Scientist: The surface this antibody Fv covers on its target, an acyl-CoA thioesterase from Arthrobacter, is mostly loops, with a few strand residues alongside.

The target sequence is: MTSPTADLQLDSVADRLRHRYQFDESSKNLGIEFVEASEGRVVMSLAVQDTMLNGHRILHGGYLFTLGDTCFAFVCESVGHPSVSRQAEITYIAPGAANSTLIATGVERTRFGRNNIVDVTIHDETGTHLAEMRVFGVITSGK

The starting Fv is: VH: QVQLVQSGAEVKKPGASVKVSCKASGYTDPIYAIHWVRQAPGQGLEWMGYISMQGIGTKYNEKFRGKATMTSDTSASTAYMELSSLRSDDTAVYYCARSFSDNEAFPYWGQGTTVTVSS VL: DIVMTQSPSTLSASVGDRVTITCKASQDIYGFLAWYQQKPGKAPKLLISDADSLESGVPSRFSGSGSGTEFTLTISSLQPDDFATYFCQQVIDPLRTFGQGTKLEIK

In silico complex, binder last:
Amino acid sequence: MTSPTADLQLDSVADRLRHRYQFDESSKNLGIEFVEASEGRVVMSLAVQDTMLNGHRILHGGYLFTLGDTCFAFVCESVGHPSVSRQAEITYIAPGAANSTLIATGVERTRFGRNNIVDVTIHDETGTHLAEMRVFGVITSGK
Amino acid sequence: QVQLVQSGAEVKKPGASVKVSCKASGYTDPIYAIHWVRQAPGQGLEWMGYISMQGIGTKYNEKFRGKATMTSDTSASTAYMELSSLRSDDTAVYYCARSFSDNEAFPYWGQGTTVTVSS
Amino acid sequence: DIVMTQSPSTLSASVGDRVTITCKASQDIYGFLAWYQQKPGKAPKLLISDADSLESGVPSRFSGSGSGTEFTLTISSLQPDDFATYFCQQVIDPLRTFGQGTKLEIK
């Protein structure tokens, strides 16, 4: 064991994120879940519920945004830099459908000073590209 | 190019089960699903369901719930479909197919697996 | 479930004819419709995605149109290679339902 250090810390990223997740009532209530997690890259999922659909059985775009913003937050946690979003840009590419599971893949692109940029792509579980999102965050120190 | 290669034809007796495989090769998006489509002799195409190759979920056409079980080996890029309690009306060609991130239709199909159920 | 209904079920035509096949959805699918061609013993081949977008390598005599609930596939001048069965498919819902098919036969 390094220290194990470098290897164990990398291997424990998912454990740290799951610990933080226990306190995220919004994500738990929506059913947002982890698929994969490593330093600087987080994959999360959200199963579409009927309560998230409009009258045409199309997913409200706000849920794509919420999933992407949540993914952003956990990407920031994965690199040890808790952050708040300052600005986000989302492009809705295709509608989310009933009976689908959304998959968000977030990747940290850069950090500069107390700022960061994370890109999030959102697909459904069949691979359909639903949204592209860029989140501009501000790193918060400790508390 | 993506390629989908299915396992060979099967002849089974009523009451048996069969497991059809579909191996994806070539370039593919990191997130995809394998769909299964049935075509009974002289009949149209019936969508049976799909399995996420990320292990996230599986969806079934209700007609095939309990008859078909879809699984995957994601490290081998291979999807499986098992049909249980076979009857003569399960005789069909079974295709696998997939969509692409920018094409929700099925540009890629396997060659089909003929399952014949006879006494 | 979104029900896709094709008409006609069988169509007899001669080489050189203009033929039209229709597909009706039980609800609004906007432009999320595909058309496939299938020859005996072969897997279906995607012809058209997004209701009107011709797939690479598909002859220009094929065209698609429509939106909402009504869609058409048109072959402007039928060739011998075009005698096959044609299927529409909605792709707005992960439950990718197909029409029942239209068999195009030589007269």

How do they meet?

Colleague: The structures and outcomes I describe are computed by a structural model, so they are plausible but have not been measured. Numbering runs sequentially along each chain, and binder residues are marked VH or VL. VH mainly covers the target stretch from His123 to His129, plus Val35, Thr101 and Ile103 on the strands. VL lies against target Ile58 and the loop from Pro95 to Ser100.

Scientist: The first round is VH Ala33Leu, where the alanine rests against target Thr126. What happens?

Colleague: It is predicted to be severely damaging, and the starting Fv remains the working design. The variant has no reliable bound arrangement, so I can only infer that leucine is too large for the space beside that loop.

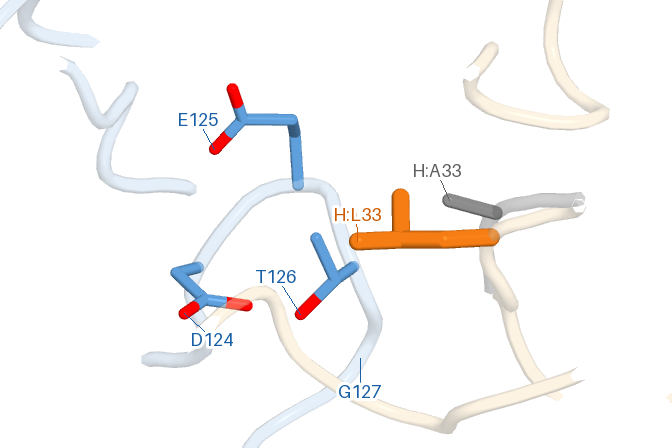
VH Ala33Leu is laid onto the earlier design's pose near target Glu125, Thr126 and Gly127, with the old side chain gray, the new one orange and target residues blue. Each close-up shows one of several predicted models, with close polar atoms joined by dashes; the text counts only contacts that most of the models share.

Scientist: VH Glu104 lies against target Thr128. What about VH Glu104Arg?

Colleague: Predicted affinity increases greatly, and the edit enters the working design. Arginine keeps the contact with target Thr128 and adds a hydrogen bond to the backbone of target Pro95, although VH Ile56 loses touch with target Val35. Arginine's long side chain can donate a bond to a backbone carbonyl, which glutamate cannot, and that probably matters here.

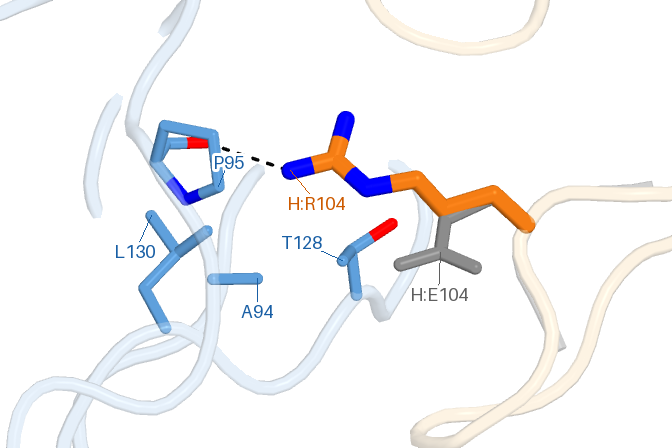
VH Glu104Arg is shown with target Pro95, Thr128 and Leu130.

Scientist: And VL Ile92Tyr? The isoleucine only grazes target Ile58 and Ala97.

Colleague: That is predicted to be tolerated, with no real gain, so it is not kept. Tyrosine forms a hydrogen bond to the backbone of target Arg57, and VL Tyr30 gains one to the backbone of target His56. These bonds may only repay the cost of displacing water.

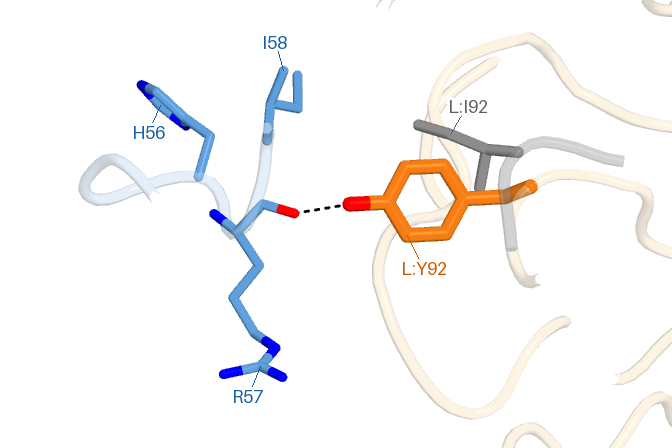
VL Ile92Tyr is shown beside target His56, Arg57 and Ile58.

Scientist: The next round pairs VH Ala33Asn, at the contact with target Thr126, with VL Ile92Leu, near target Ile58 and Ala97. How does it fare?

Colleague: The pair is expected to hurt badly, and both edits are dropped. No dependable pose emerges. I suspect VH position 33, since both designs that enlarge it fare so poorly, but this round cannot separate the edits.

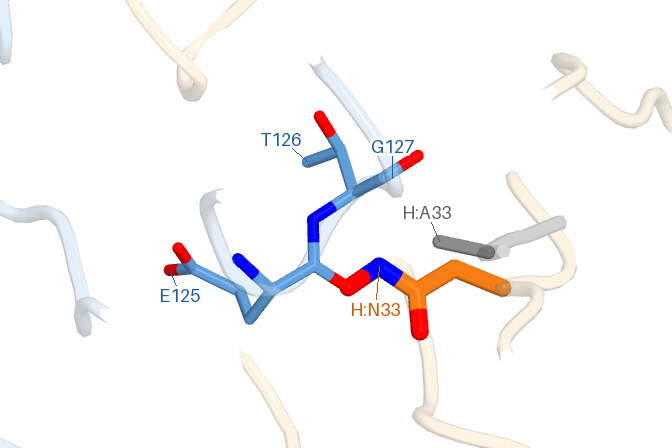
VH Ala33Asn is shown with target Glu125, Thr126 and Gly127.

Scientist: VL Phe32 sits against target Pro95. What does VL Phe32Leu do?

Colleague: Predicted affinity is about unchanged, and phenylalanine stays. Leucine covers the same proline, which suggests that a nonpolar surface is enough there, with or without an aromatic ring.

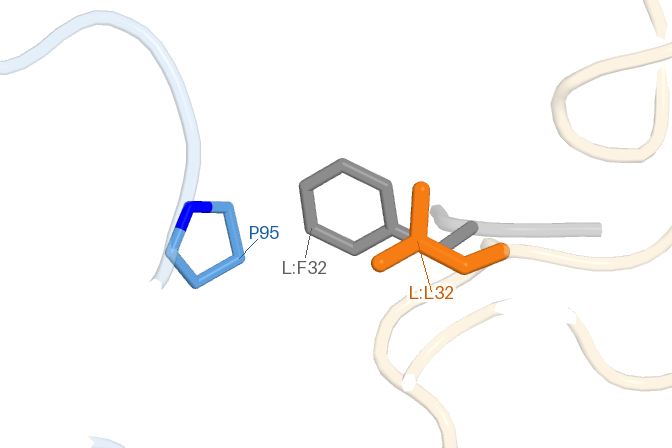
VL Phe32Leu is shown next to target Pro95.

Scientist: Now take VH Ser52Asn with VL Pro94Phe. The serine brushes target Glu125, and the proline contacts target Ala97 and Ser100.

Colleague: Together they are computed to be unfavorable, so neither is carried forward. Asparagine gains a hydrogen bond to the backbone of target Glu125, while phenylalanine trades the proline's contacts for one with target Asn99. The bulky ring may fit this loop poorly, though either edit could be responsible.

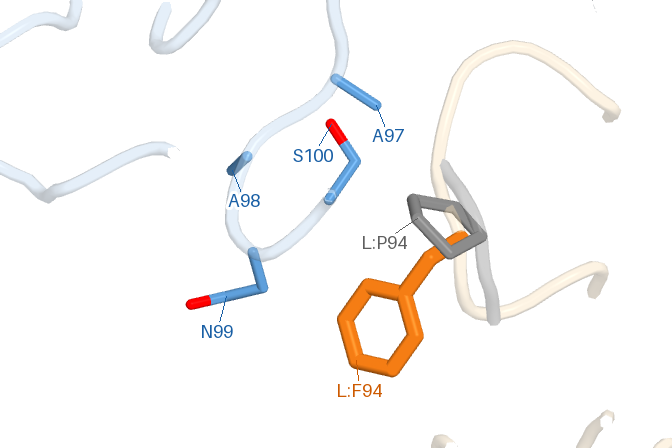
VL Pro94Phe is shown along target Ala97, Ala98, Asn99 and Ser100.

Scientist: VH Ser101 shares a backbone hydrogen bond with target His129. What comes of VH Ser101Gln?

Colleague: It is predicted to diminish binding, so serine stays. The backbone bond persists, and the contacts do not explain the loss.

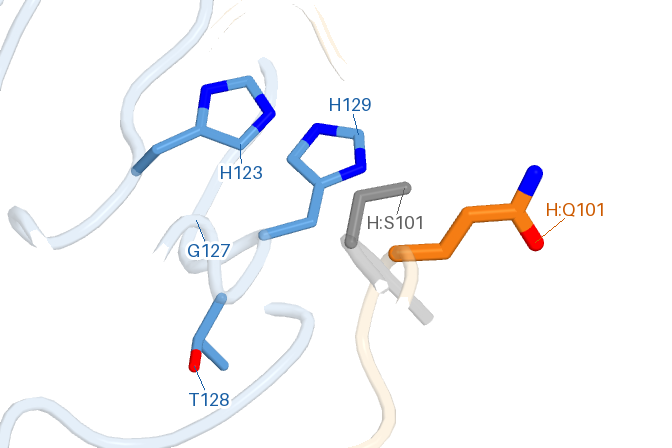
VH Ser101Gln is shown with target His123, Thr128 and His129.

Scientist: What about VH Phe100Pro plus VL Ile92Ala? The phenylalanine skims target Gly127 and Thr128, and the isoleucine has its light contacts with target Ile58 and Ala97.

Colleague: The combination is computed to be roughly neutral, leaving the working design as it is. Proline makes no lasting target contact, alanine just reaches target Ala97, and VL Tyr30 gains contacts with target His56. Both old side chains probably contribute little, unless opposing effects cancel.

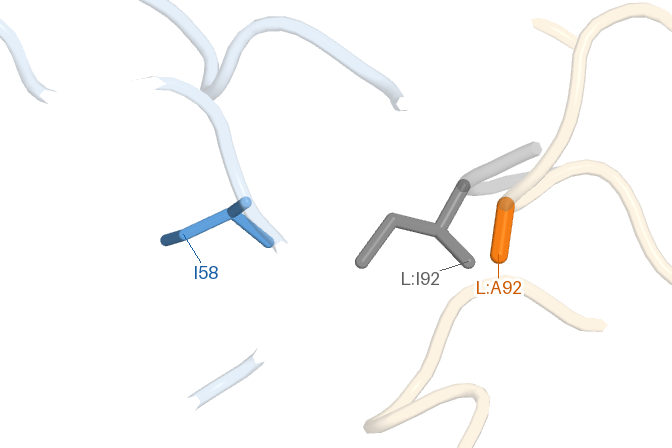
VL Ile92Ala is shown near target Ile58.

Scientist: Next is VL Pro94Ala, replacing the proline that lies against target Ala97 and Ser100. What is the result?

Colleague: This edit is predicted to boost binding strongly, and it joins VH Arg104 in the working design. Alanine makes a backbone-to-backbone hydrogen bond with target Ala98 and nestles against target Asn99 and Ser100. Proline has no amide hydrogen and restricts the chain, so replacing it plausibly lets the two backbones pair. Nearby, VH Lys59 gains a hydrogen bond to target Thr101 and VL Tyr30 gains one to target His56, while VH Arg104 comes off target Thr128.

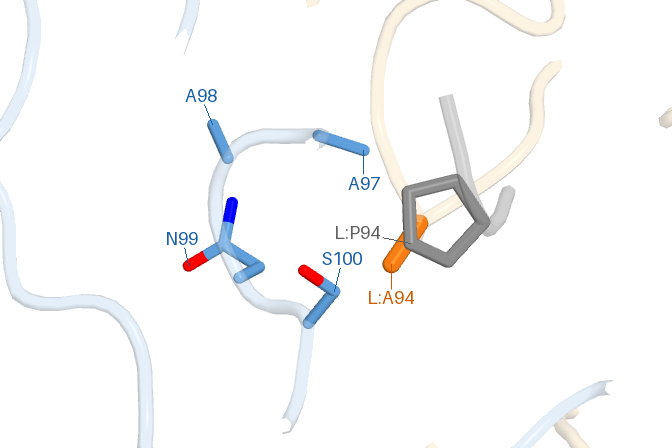
VL Pro94Ala is shown with target Ala97, Ala98, Asn99 and Ser100.

Scientist: VH Arg104 now bonds to the backbone of target Pro95, and VL Ala94 to that of target Ala98. How do VH Arg104Lys and VL Ala94Ser do together?

Colleague: Predicted affinity decreases, and the pair is set aside. Serine preserves the alanine's contacts, but lysine lies against target Thr128 without the bond to target Pro95. That hints that positive charge alone cannot replace arginine's reach and geometry, although a cost from serine cannot be excluded.

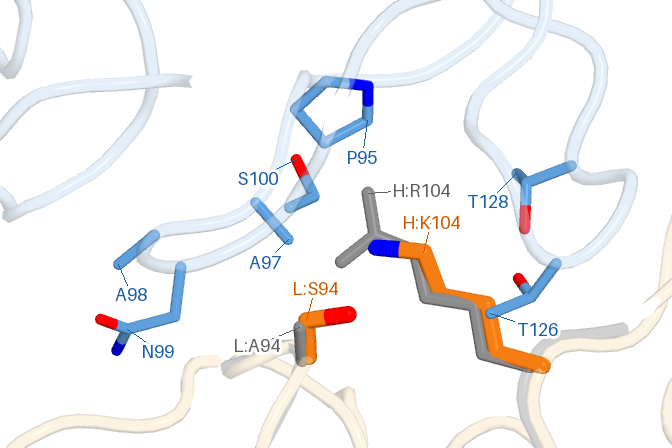
VL Ala94Ser and VH Arg104Lys are shown with target Pro95, Ala98, Asn99, Ser100 and Thr128.

Scientist: VL Asp93 touches target Ala98 and hydrogen-bonds to target Asn99. What follows from VL Asp93Gly?

Colleague: The edit is expected to hurt, so aspartate is retained. Glycine only grazes target Ala97 and Ala98, and VH Lys59 shifts its hydrogen bond from target Thr101 to the backbone of target Asn99. Losing the aspartate's bond, and perhaps loosening the binder loop, likely accounts for the cost.

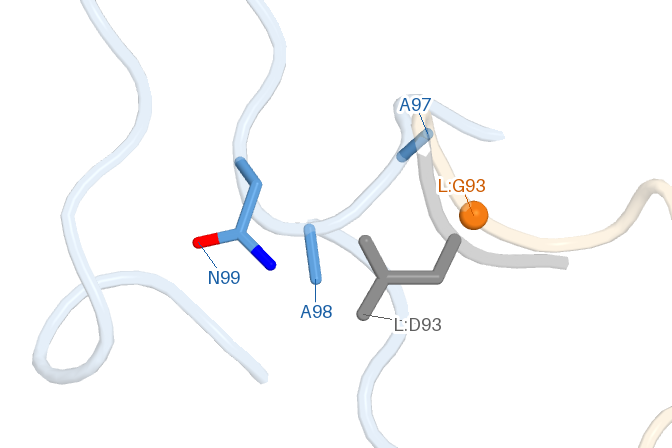
VL Asp93Gly is shown beside target Ala97, Ala98 and Asn99.

Scientist: And VH Arg104Asp, at the arginine bonded to the backbone of target Pro95?

Colleague: It is computed to be highly unfavorable, and arginine stays. Aspartate hydrogen-bonds to target Thr128, but loses the bond to target Pro95 and brings a negative charge close to target Asp124. Repulsion probably compounds the missing bond. Both acidic residues tried here rank far below arginine.

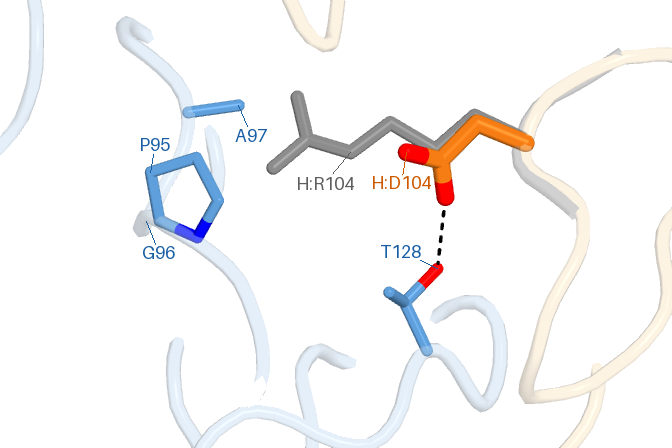
VH Arg104Asp is shown with target Pro95, Gly96, Ala97 and Thr128.

Scientist: VL Leu95 rests on target Asn99. How does VL Leu95Asp turn out?

Colleague: Predicted affinity decreases sharply, so the working design keeps leucine. Aspartate holds no stable contact with the target. In addition, VL Asp93 loses its bond to target Asn99, and VH Lys59 loses both its bond to target Thr101 and its salt bridge with target Glu125. The leucine seems to brace a polar network spanning both binder chains.

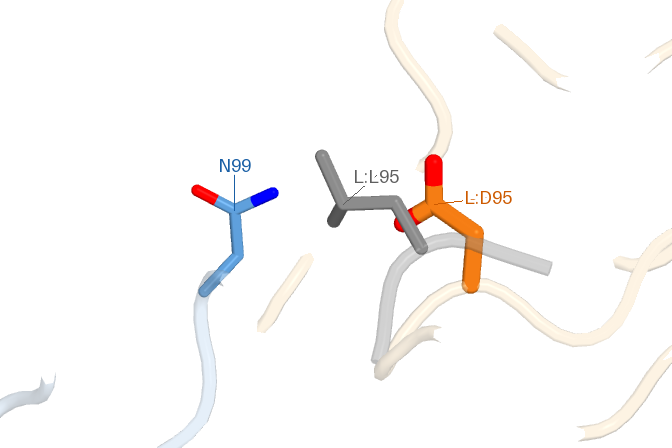
VL Leu95Asp is shown next to target Asn99.

Scientist: What of VH Lys59His, at the lysine that links target Thr101 and Glu125?

Colleague: That is predicted to be damaging and is not adopted. Histidine hydrogen-bonds to target Glu125 and the backbone of target Asn99, but the salt bridge and the bond to target Thr101 are gone. Being shorter and mostly uncharged, it is probably a poorer partner for the glutamate.

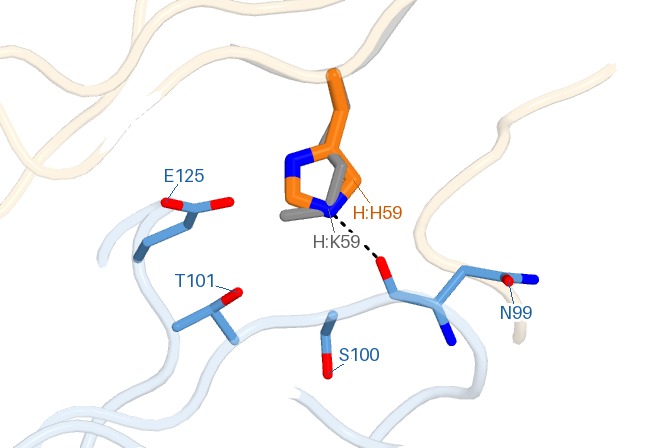
VH Lys59His is shown with target Asn99, Thr101 and Glu125.

Scientist: Another round combines VH Ser52Asn with VH Phe100Gln. The serine lightly touches target Glu125, as the phenylalanine does target Thr128. What is predicted?

Colleague: The pair is predicted to be advantageous, and both edits enter the working design. Asparagine lies against target Glu125 and hydrogen-bonds to its backbone, while glutamine only brushes target Thr128. The contacts point toward the asparagine, but neither edit appears alone, and the same asparagine was part of the poorer design with VL Phe94.

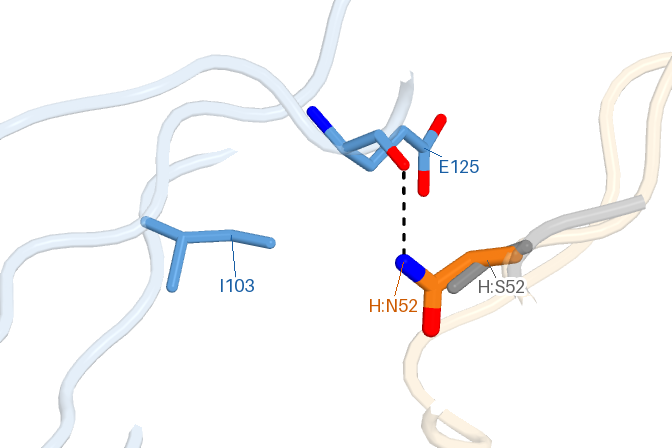
VH Ser52Asn is shown with target Ile103 and Glu125.

Scientist: Which design ranks highest overall?

Colleague: The one carrying VH Ser52Asn, VH Phe100Gln, VH Glu104Arg and VL Pro94Ala. Its predicted binding is far better than that of the starting Fv, and its interface is modelled with confidence.

Its sequence is: VH: QVQLVQSGAEVKKPGASVKVSCKASGYTDPIYAIHWVRQAPGQGLEWMGYINMQGIGTKYNEKFRGKATMTSDTSASTAYMELSSLRSDDTAVYYCARSQSDNRAFPYWGQGTTVTVSS VL: DIVMTQSPSTLSASVGDRVTITCKASQDIYGFLAWYQQKPGKAPKLLISDADSLESGVPSRFSGSGSGTEFTLTISSLQPDDFATYFCQQVIDALRTFGQGTKLEIK

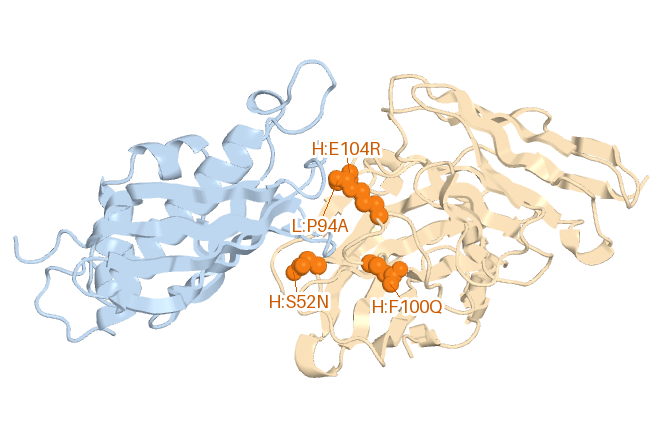
The whole final complex is shown with the target pale blue, the binder pale orange and the side chains that differ from the start as orange spheres.

Scientist: So what does this target want from a binder?

Colleague: The predictions favor well-placed hydrogen bonds to the backbone of its loops. Arginine at VH 104 reaches target Pro95, alanine at VL 94 pairs with target Ala98, serine at VH 101 pairs with target His129, and asparagine at VH 52 probably helps at target Glu125. They also favor a network around target Asn99, Thr101 and Glu125, built from a positive lysine at VH 59, a hydrogen-bonding aspartate at VL 93 and a nonpolar leucine at VL 95. VL 32 accepts either phenylalanine or leucine against target Pro95, while VL 92 and VH 100 appear permissive.

They argue against acidic residues at VH 104 or VL 95, glycine at VL 93, histidine at VH 59 and glutamine at VH 101. At VL 94 they disfavor proline and possibly a bulky ring, and at VH 33, beside target Thr126, they favor staying as small as alanine.